Mutating a nanobody against a SiaC family protein

The target was a SiaC family regulatory phosphoprotein domain-containing protein from Microscilla.

Target sequence, possibly a single domain: MDSLLIKREKYTPYVSFDVNTRVFNIEGESYSDDSDTFYQPITKWLKSYLATNKKSVTLNFKLKYFNTRSSRAFFEILELLEEHVIHKNTKVIVNWYTNVKDVDIIEDGENYKDSFDHLSFNILSQHLV

Starting nanobody, numbered sequentially along the chain: QVQLVESGGGVVQTGDSLMLSCTVSGHSLSRYPAGWFRQTPRKQREFVAAISKRSDKTIYGNSVKGRFTVSRDNAKNMVYLRMNSLKPEDTAVYFCAVFVIMRGRPPRPEDALYWGQGTQVTVSS

Computed backbone of the complex, before any changes:
Amino acid sequence: MDSLLIKREKYTPYVSFDVNTRVFNIEGESYSDDSDTFYQPITKWLKSYLATNKKSVTLNFKLKYFNTRSSRAFFEILELLEEHVIHKNTKVIVNWYTNVKDVDIIEDGENYKDSFDHLSFNILSQHLV
Amino acid sequence: QVQLVESGGGVVQTGDSLMLSCTVSGHSLSRYPAGWFRQTPRKQREFVAAISKRSDKTIYGNSVKGRFTVSRDNAKNMVYLRMNSLKPEDTAVYFCAVFVIMRGRPPRPEDALYWGQGTQVTVSS
């Protein structure tokens, strides 16, 4: 199946789910009022991909800001990945990139990490260059 | 499909204690922060209490702090609210909720992922 690529827009993040490298990225800001419409095709794509995938996947979150609707979508994505780990005996690595000063984003990452015991969830705090 | 069912509501007198329970089914409770809201007929849902997934953080609304205790039993998929020193002002429908994330501040109703149907608590003078 083809890789998923969505360009960054004013209210929605850049999304790149590359089937060749198995590195998936969600990057930028996510605060659209219609986030369900934005994320529905992403979760649909992911369900299709995971139905036949048997290899490791890495998901990178590089978010500066997101609203409550987006947080629900991220939770669904992580649920799909955790179910994949459990039922397919695969490895999924999740990297939650943060700025060391962004207390809210760090706390959000800790919340997701605590929700998903079967994901290798890493909170990666970066110092500014 | 996640379902939340509250129980333990009823009619009590001022000064009494009451314990509410919330049974979570369809998914493991251990994956969610959880909490309680309450609503009177003419008001928005008021935050009551919330507890983190591992029970290491709790948050209480100002009107219930010191009187109510939120707890959870992840092995039984249960969330609890112990209400002590009940007042007529505590009369409301109490709703169990689970959240996607919990920060160090009270969650808003819009932060809830799933809601229970509610249980009535009535505190008589």

All structures and binding effects described here were predicted by computation, and none was measured.

The first mutant combined S30Y, K57R and A112E. In the starting binder, Ser30 had no lasting target contact, Lys57 in CDR2 formed a salt bridge with target Glu107, and the backbone of Ala112 in CDR3 hydrogen-bonded to target Arg72. Computed binding went down, and the starting design remained the baseline. The mutant could not be placed reliably on the target, leaving the cause unclear.

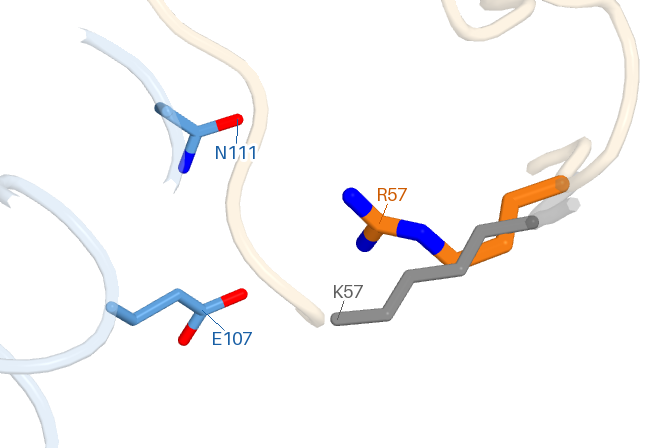
K57R with target Glu107 and Asn111, showing the old side chain in gray, the new one in orange and target residues in blue. Each close-up shows one of several predicted models, with close polar atoms joined by dashes; some don't hold up in repeat predictions, and the text doesn't count them.

Next came S30D, R31H and A112Y. Besides Ser30 and Ala112, this changed CDR1's Arg31, which lay against target Phe75 and formed salt bridges with target Glu79 and Glu82. The combination was predicted to be harmful and was dropped. Its binding position was uncertain, though trading a positive charge for a negative one near an acidic surface may have contributed.

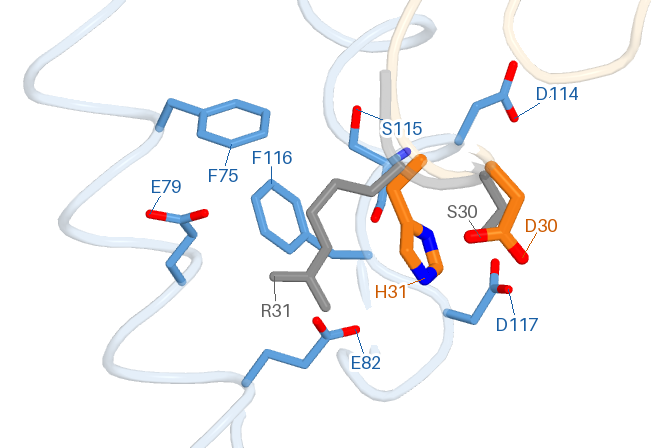
R31H and S30D laid onto the earlier design's pose, with target residues including Phe75, Glu79 and Glu82.

M102S and R105N changed CDR3, where the backbone of Met102 hydrogen-bonded to target Asn111 and Arg105 paired with target Asp104. This mutant came out behind in the prediction, so the baseline stood. No dependable pose emerged. Asparagine cannot form a salt bridge, which offered one possible explanation.

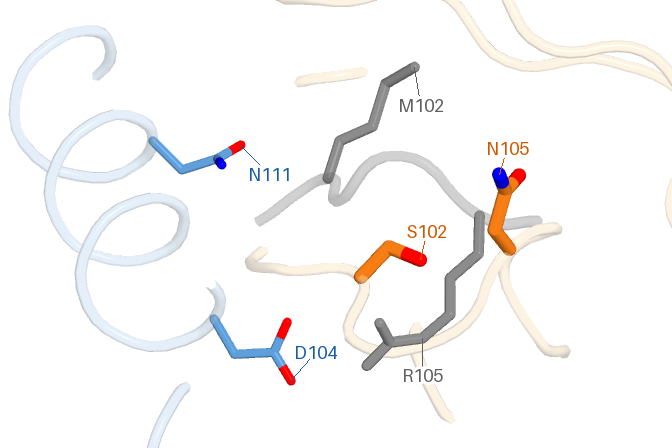
M102S and R105N laid onto the earlier design's pose, with target Asp104 and Asn111.

R31N was paired with G104S. Binder Arg31 engaged target Phe75, Glu79 and Glu82, while Gly104 in CDR3 made a backbone hydrogen bond to target Glu107. Computed binding went up, and the mutant became the baseline. Ser104 kept the backbone bond and added another hydrogen bond to Glu107. Asn31 only grazed Phe75, and binder Asp111 lost its bond to target Thr68. A small hydroxyl beside the carboxylate plausibly outweighed these losses, although neither mutation was tested alone.

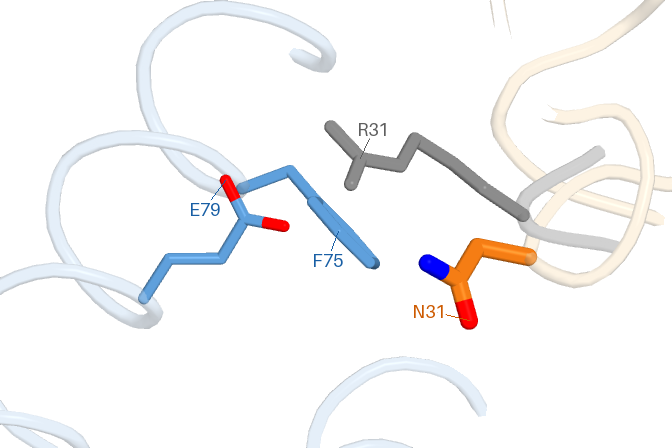
R31N with target Phe75 and Glu79, the old binder laid onto the new pose.

The following mutant carried R54K and I101L. Arg54 in CDR2 held target Asp114 through a salt bridge and a hydrogen bond to its backbone. Ile101 in CDR3 sat against target Phe66, Asp108, Asn111 and Tyr112. The prediction put this pair far ahead, and both were carried forward. Leu101 retained those neighbours and also reached target Ser71, whereas Lys54 hardly met Asp114. Leucine branches farther from the backbone and may have filled this partly aromatic site better, but the gain belonged to the pair.

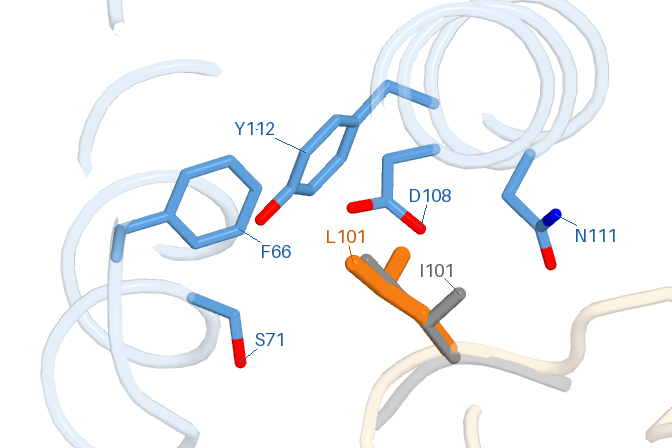
I101L with target Phe66, Ser71, Asp108, Asn111 and Tyr112.

S104Q and Y114V replaced binder Ser104, with its hydrogen bonds to target Glu107, and binder Tyr114, which hydrogen-bonded to target Arg72. Computed binding fell sharply, and neither was kept. Gln104 retained only the backbone bond, Val114 made no lasting contact, and the binder shifted, taking Leu101 off target Ser71. New bonds from binder Asp111 to target Thr68 and from binder Ala112 to target Arg72 apparently did not compensate.

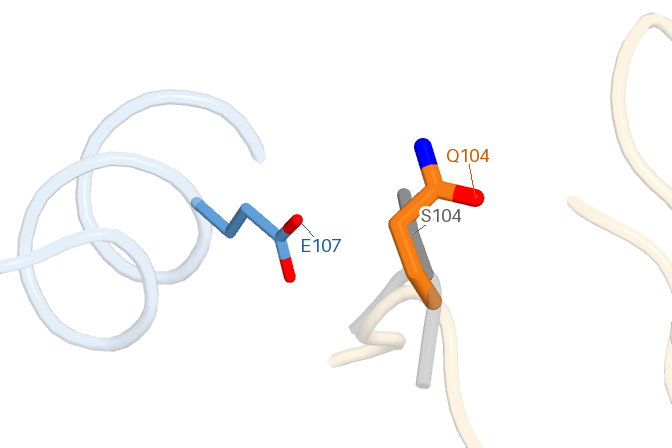
S104Q with target Glu107.

L101W and R105Y put aromatics in place of binder Leu101, in the site by target Phe66 and Tyr112, and binder Arg105, the partner of target Asp104. They were predicted to be very harmful, and the baseline was unchanged. The complex had no trustworthy pose. Tryptophan may have been too bulky, and tyrosine removed a favourable charge.

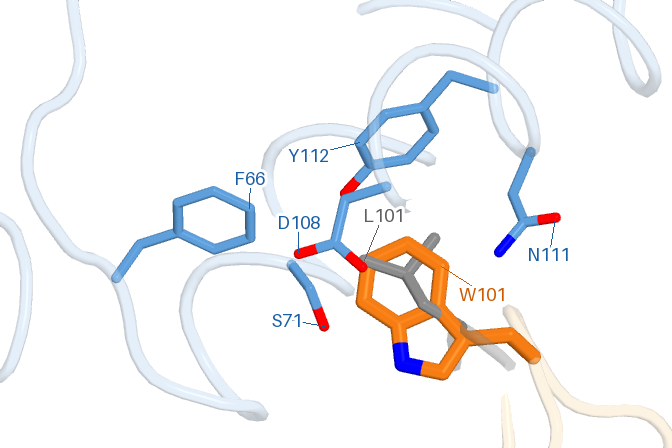
L101W with target Phe66, Ser71, Asp108, Asn111 and Tyr112.

L101T and L113V shortened two CDR3 leucines. Leu101 occupied the site by target Phe66, and Leu113 rested on target Thr68, Arg69 and Arg72. The mutant came out far behind in the prediction and was discarded. Thr101 hydrogen-bonded to target Asp108 but no longer reached Phe66 or Ser71, and Val113 touched only Arg72. The added polar bond probably could not repay the lost packing.

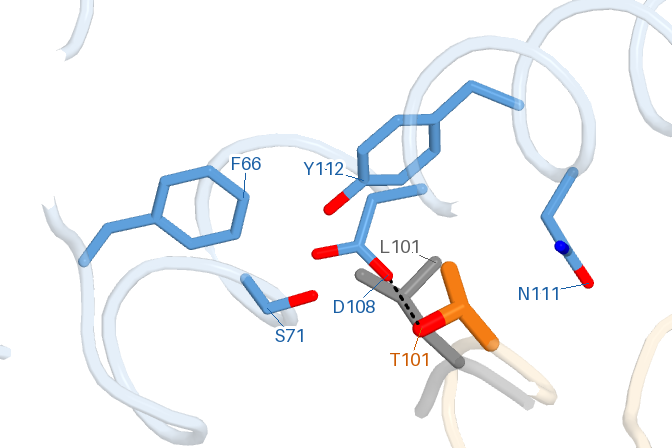
L101T with target Phe66, Ser71, Asp108, Asn111 and Tyr112.

In the K53Y and L113I mutant, the residues replaced were CDR2's Lys53, hydrogen-bonded to target Ser115, and Leu113, lying across target Thr68, Arg69 and Arg72. Computed binding went down, so the baseline held. Tyr53 bonded to the backbone of target Asp114 instead, and Ile113 touched only Thr68. Reduced packing or the loss of a positive charge could have been responsible.

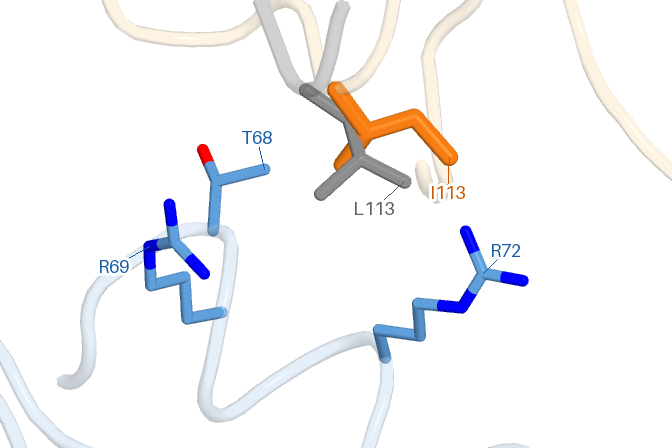
L113I with target Thr68, Arg69 and Arg72.

S104H was combined with A112G. Binder Ser104 hydrogen-bonded to target Glu107, and binder Ala112 by now only brushed target Thr68. The prediction placed the mutant well behind, and it was set aside. His104 lay against Glu107 but kept only the backbone bond, while the backbone of Gly112 bonded to target Arg72. The pose moved, and binder Glu110, Asp111 and Leu113 lost their contacts with Thr68. Histidine may have been a poor substitute for the compact hydroxyl, or glycine may have loosened the loop.

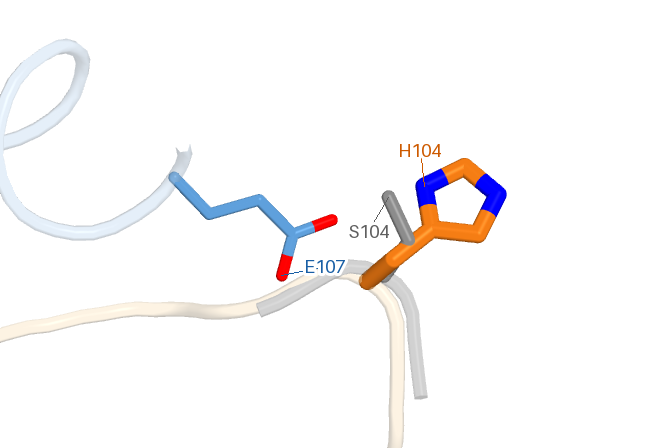
S104H with target Glu107.

L101I and S104G restored two starting residues, replacing the binder's leucine by target Phe66 and Ser71 and its serine at target Glu107. Computed binding dropped steeply, and the baseline was retained. No reliable pose was found. Because binder Asn31 and Lys54 were still present, the result suggested that Leu101, Ser104 or both underlay the earlier gains.

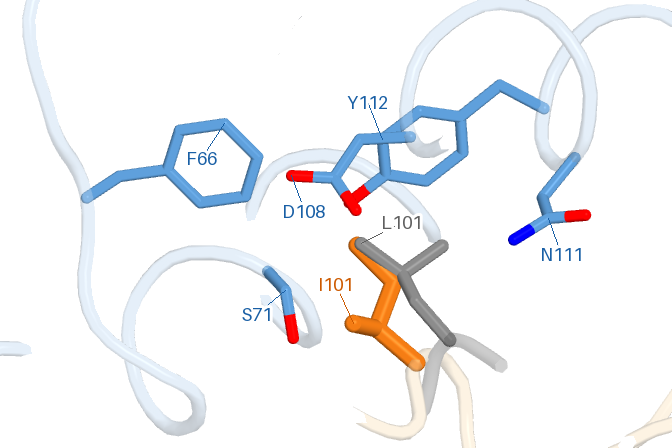
L101I with target Phe66, Ser71, Asp108, Asn111 and Tyr112.

S104T and R105K were conservative mutations of the binder residues facing target Glu107 and Asp104, respectively. Together they were predicted to be strongly harmful and were not adopted. Lys105 preserved the salt bridge, but Thr104 made only the backbone bond. The binder shifted, gaining some packing elsewhere while losing contacts with target Ser71 and Thr68. Threonine's extra methyl may have kept its hydroxyl from lining up as serine's did.

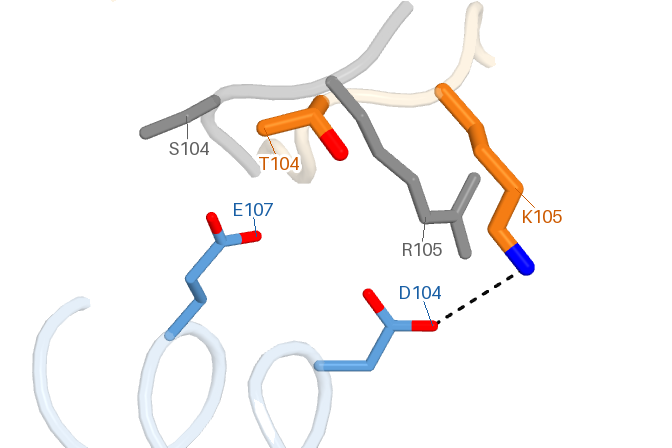
S104T and R105K with target Asp104 and Glu107.

N31R, K53V and P107A spanned all three CDRs. Asn31 grazed target Phe75, Lys53 hydrogen-bonded to target Ser115, and Pro107 had no persistent contact. Computed binding went up, making this the new baseline. In a shifted pose, the restored Arg31 lay against target Phe75 and Phe116, formed salt bridges with Glu79 and Glu82, and made a backbone hydrogen bond with Ser115. Val53 and Lys54 rested on target Asp114, Lys54 paired with target Asp117, and binder Tyr32 met Phe75. Ala107 stayed off the target, and backbone bonds to target Thr68 were lost. Arginine's long, positively tipped chain seemed well suited to this aromatic and acidic patch, although its share of the gain was not isolated.

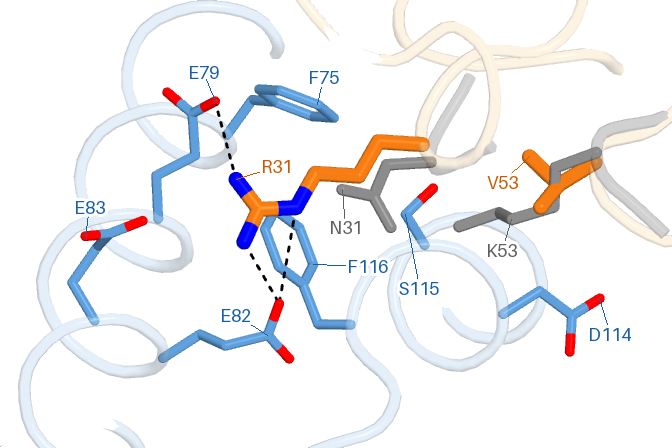
N31R and K53V with target residues including Phe75, Glu79, Glu82, Asp114 and Phe116, the old binder laid onto the new pose.

V53R and V100A replaced two binder valines, one against target Asp114 and the other, in CDR3, against target Ser71, Arg72 and Phe75. This mutant fell far behind in the prediction, leaving the baseline in place. Arg53 still lay on Asp114 and bonded to its backbone, but binder Lys54 lost its packing there, and Ala100 reached only Phe75. Alanine probably left a gap against the target helix.

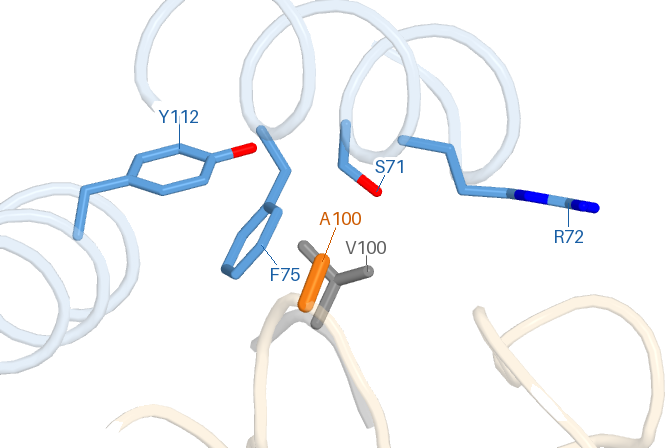
V100A with target Ser71, Arg72, Phe75 and Tyr112.

L101V and R105K came next, changing the binder's leucine in the site by target Phe66 and its arginine at target Asp104. Computed binding declined, and the mutations were dropped. Lys105 again kept the salt bridge. Val101 touched target Asp108, Asn111 and Tyr112 but missed Phe66 and Ser71, suggesting that it was too short.

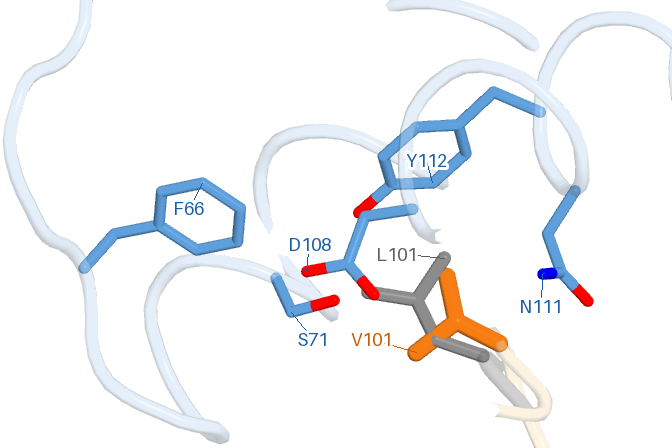
L101V with target Phe66, Ser71, Asp108, Asn111 and Tyr112.

L101E was paired with L113I. Binder Leu101 filled its usual site beside target Asp108, and binder Leu113 now touched only target Arg72. The pair was predicted to be very harmful, and the baseline stayed. Ile113 kept the Arg72 contact. Glu101 hydrogen-bonded to target Thr68 and Ser71, but gave up leucine's packing and brought a negative charge close to Asp108, the likeliest source of the penalty.

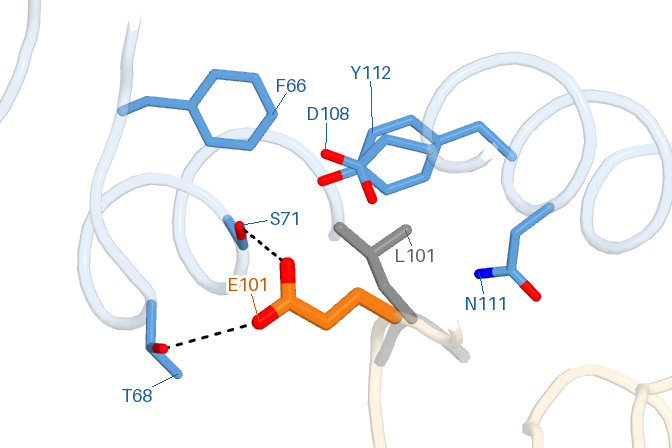
L101E with target Phe66, Thr68, Ser71, Asp108, Asn111 and Tyr112.

R31K and D111I changed binder Arg31, which engaged target Phe75, Glu79, Glu82, Ser115 and Phe116, and binder Asp111, which skimmed target Thr68. The pair was predicted to be harmless, though it brought no clear gain and was not adopted. Lys31 kept the Glu82 salt bridge and the backbone bond but lost Glu79 and both phenylalanines. Ile111 remained marginal. The contacts did not explain why those losses cost so little.

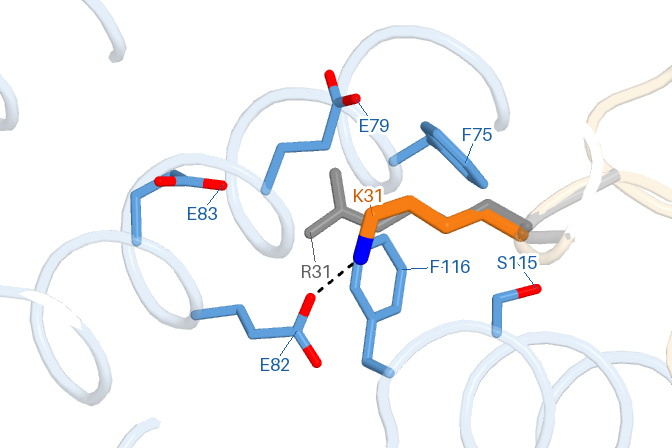
R31K with target residues including Phe75, Glu79, Glu82, Ser115 and Phe116.

The best design overall was the baseline established by N31R, K53V and P107A. It differed from the start by K53V, R54K, I101L, G104S and P107A, with far better computed binding and a confidently predicted interface.

Final sequence: QVQLVESGGGVVQTGDSLMLSCTVSGHSLSRYPAGWFRQTPRKQREFVAAISVKSDKTIYGNSVKGRFTVSRDNAKNMVYLRMNSLKPEDTAVYFCAVFVLMRSRPARPEDALYWGQGTQVTVSS

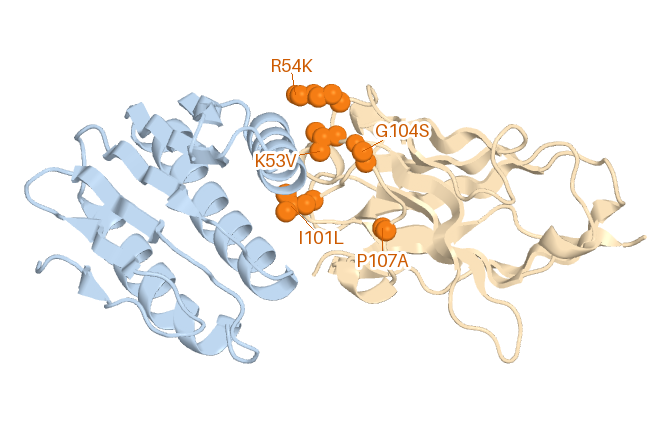
The final complex, with the target in pale blue, the binder in pale orange and side chains that differ from the start as orange spheres.

Since mutations always came in groups, the preferences at single positions were inferences. The predictions favored a hydrophobic core in CDR3, with Leu101 reaching target Phe66, Ser71, Asp108, Asn111 and Tyr112, Val100 covering target Ser71, Arg72 and Phe75, and Leu113 against target Arg72. They also favored serine at binder position 104, the only residue tried there that added a hydrogen bond to target Glu107 beyond the backbone one.

Around this core, the predictions favored positive charges facing the target's acids: binder Arg31 at Glu79 and Glu82, Lys54 at Asp117, Lys57 at Glu107, Arg103 at Asp104 and Asp108, and Arg105 at Asp104. Lysine appeared tolerable at position 31, and valine at 53 sat well against target Asp114. The changes to avoid, on these predictions, were shorter, bulkier or polar residues at binder position 101, especially an acid beside target Asp108, along with shrinking Val100, enlarging Ser104 or removing the charge of Arg105.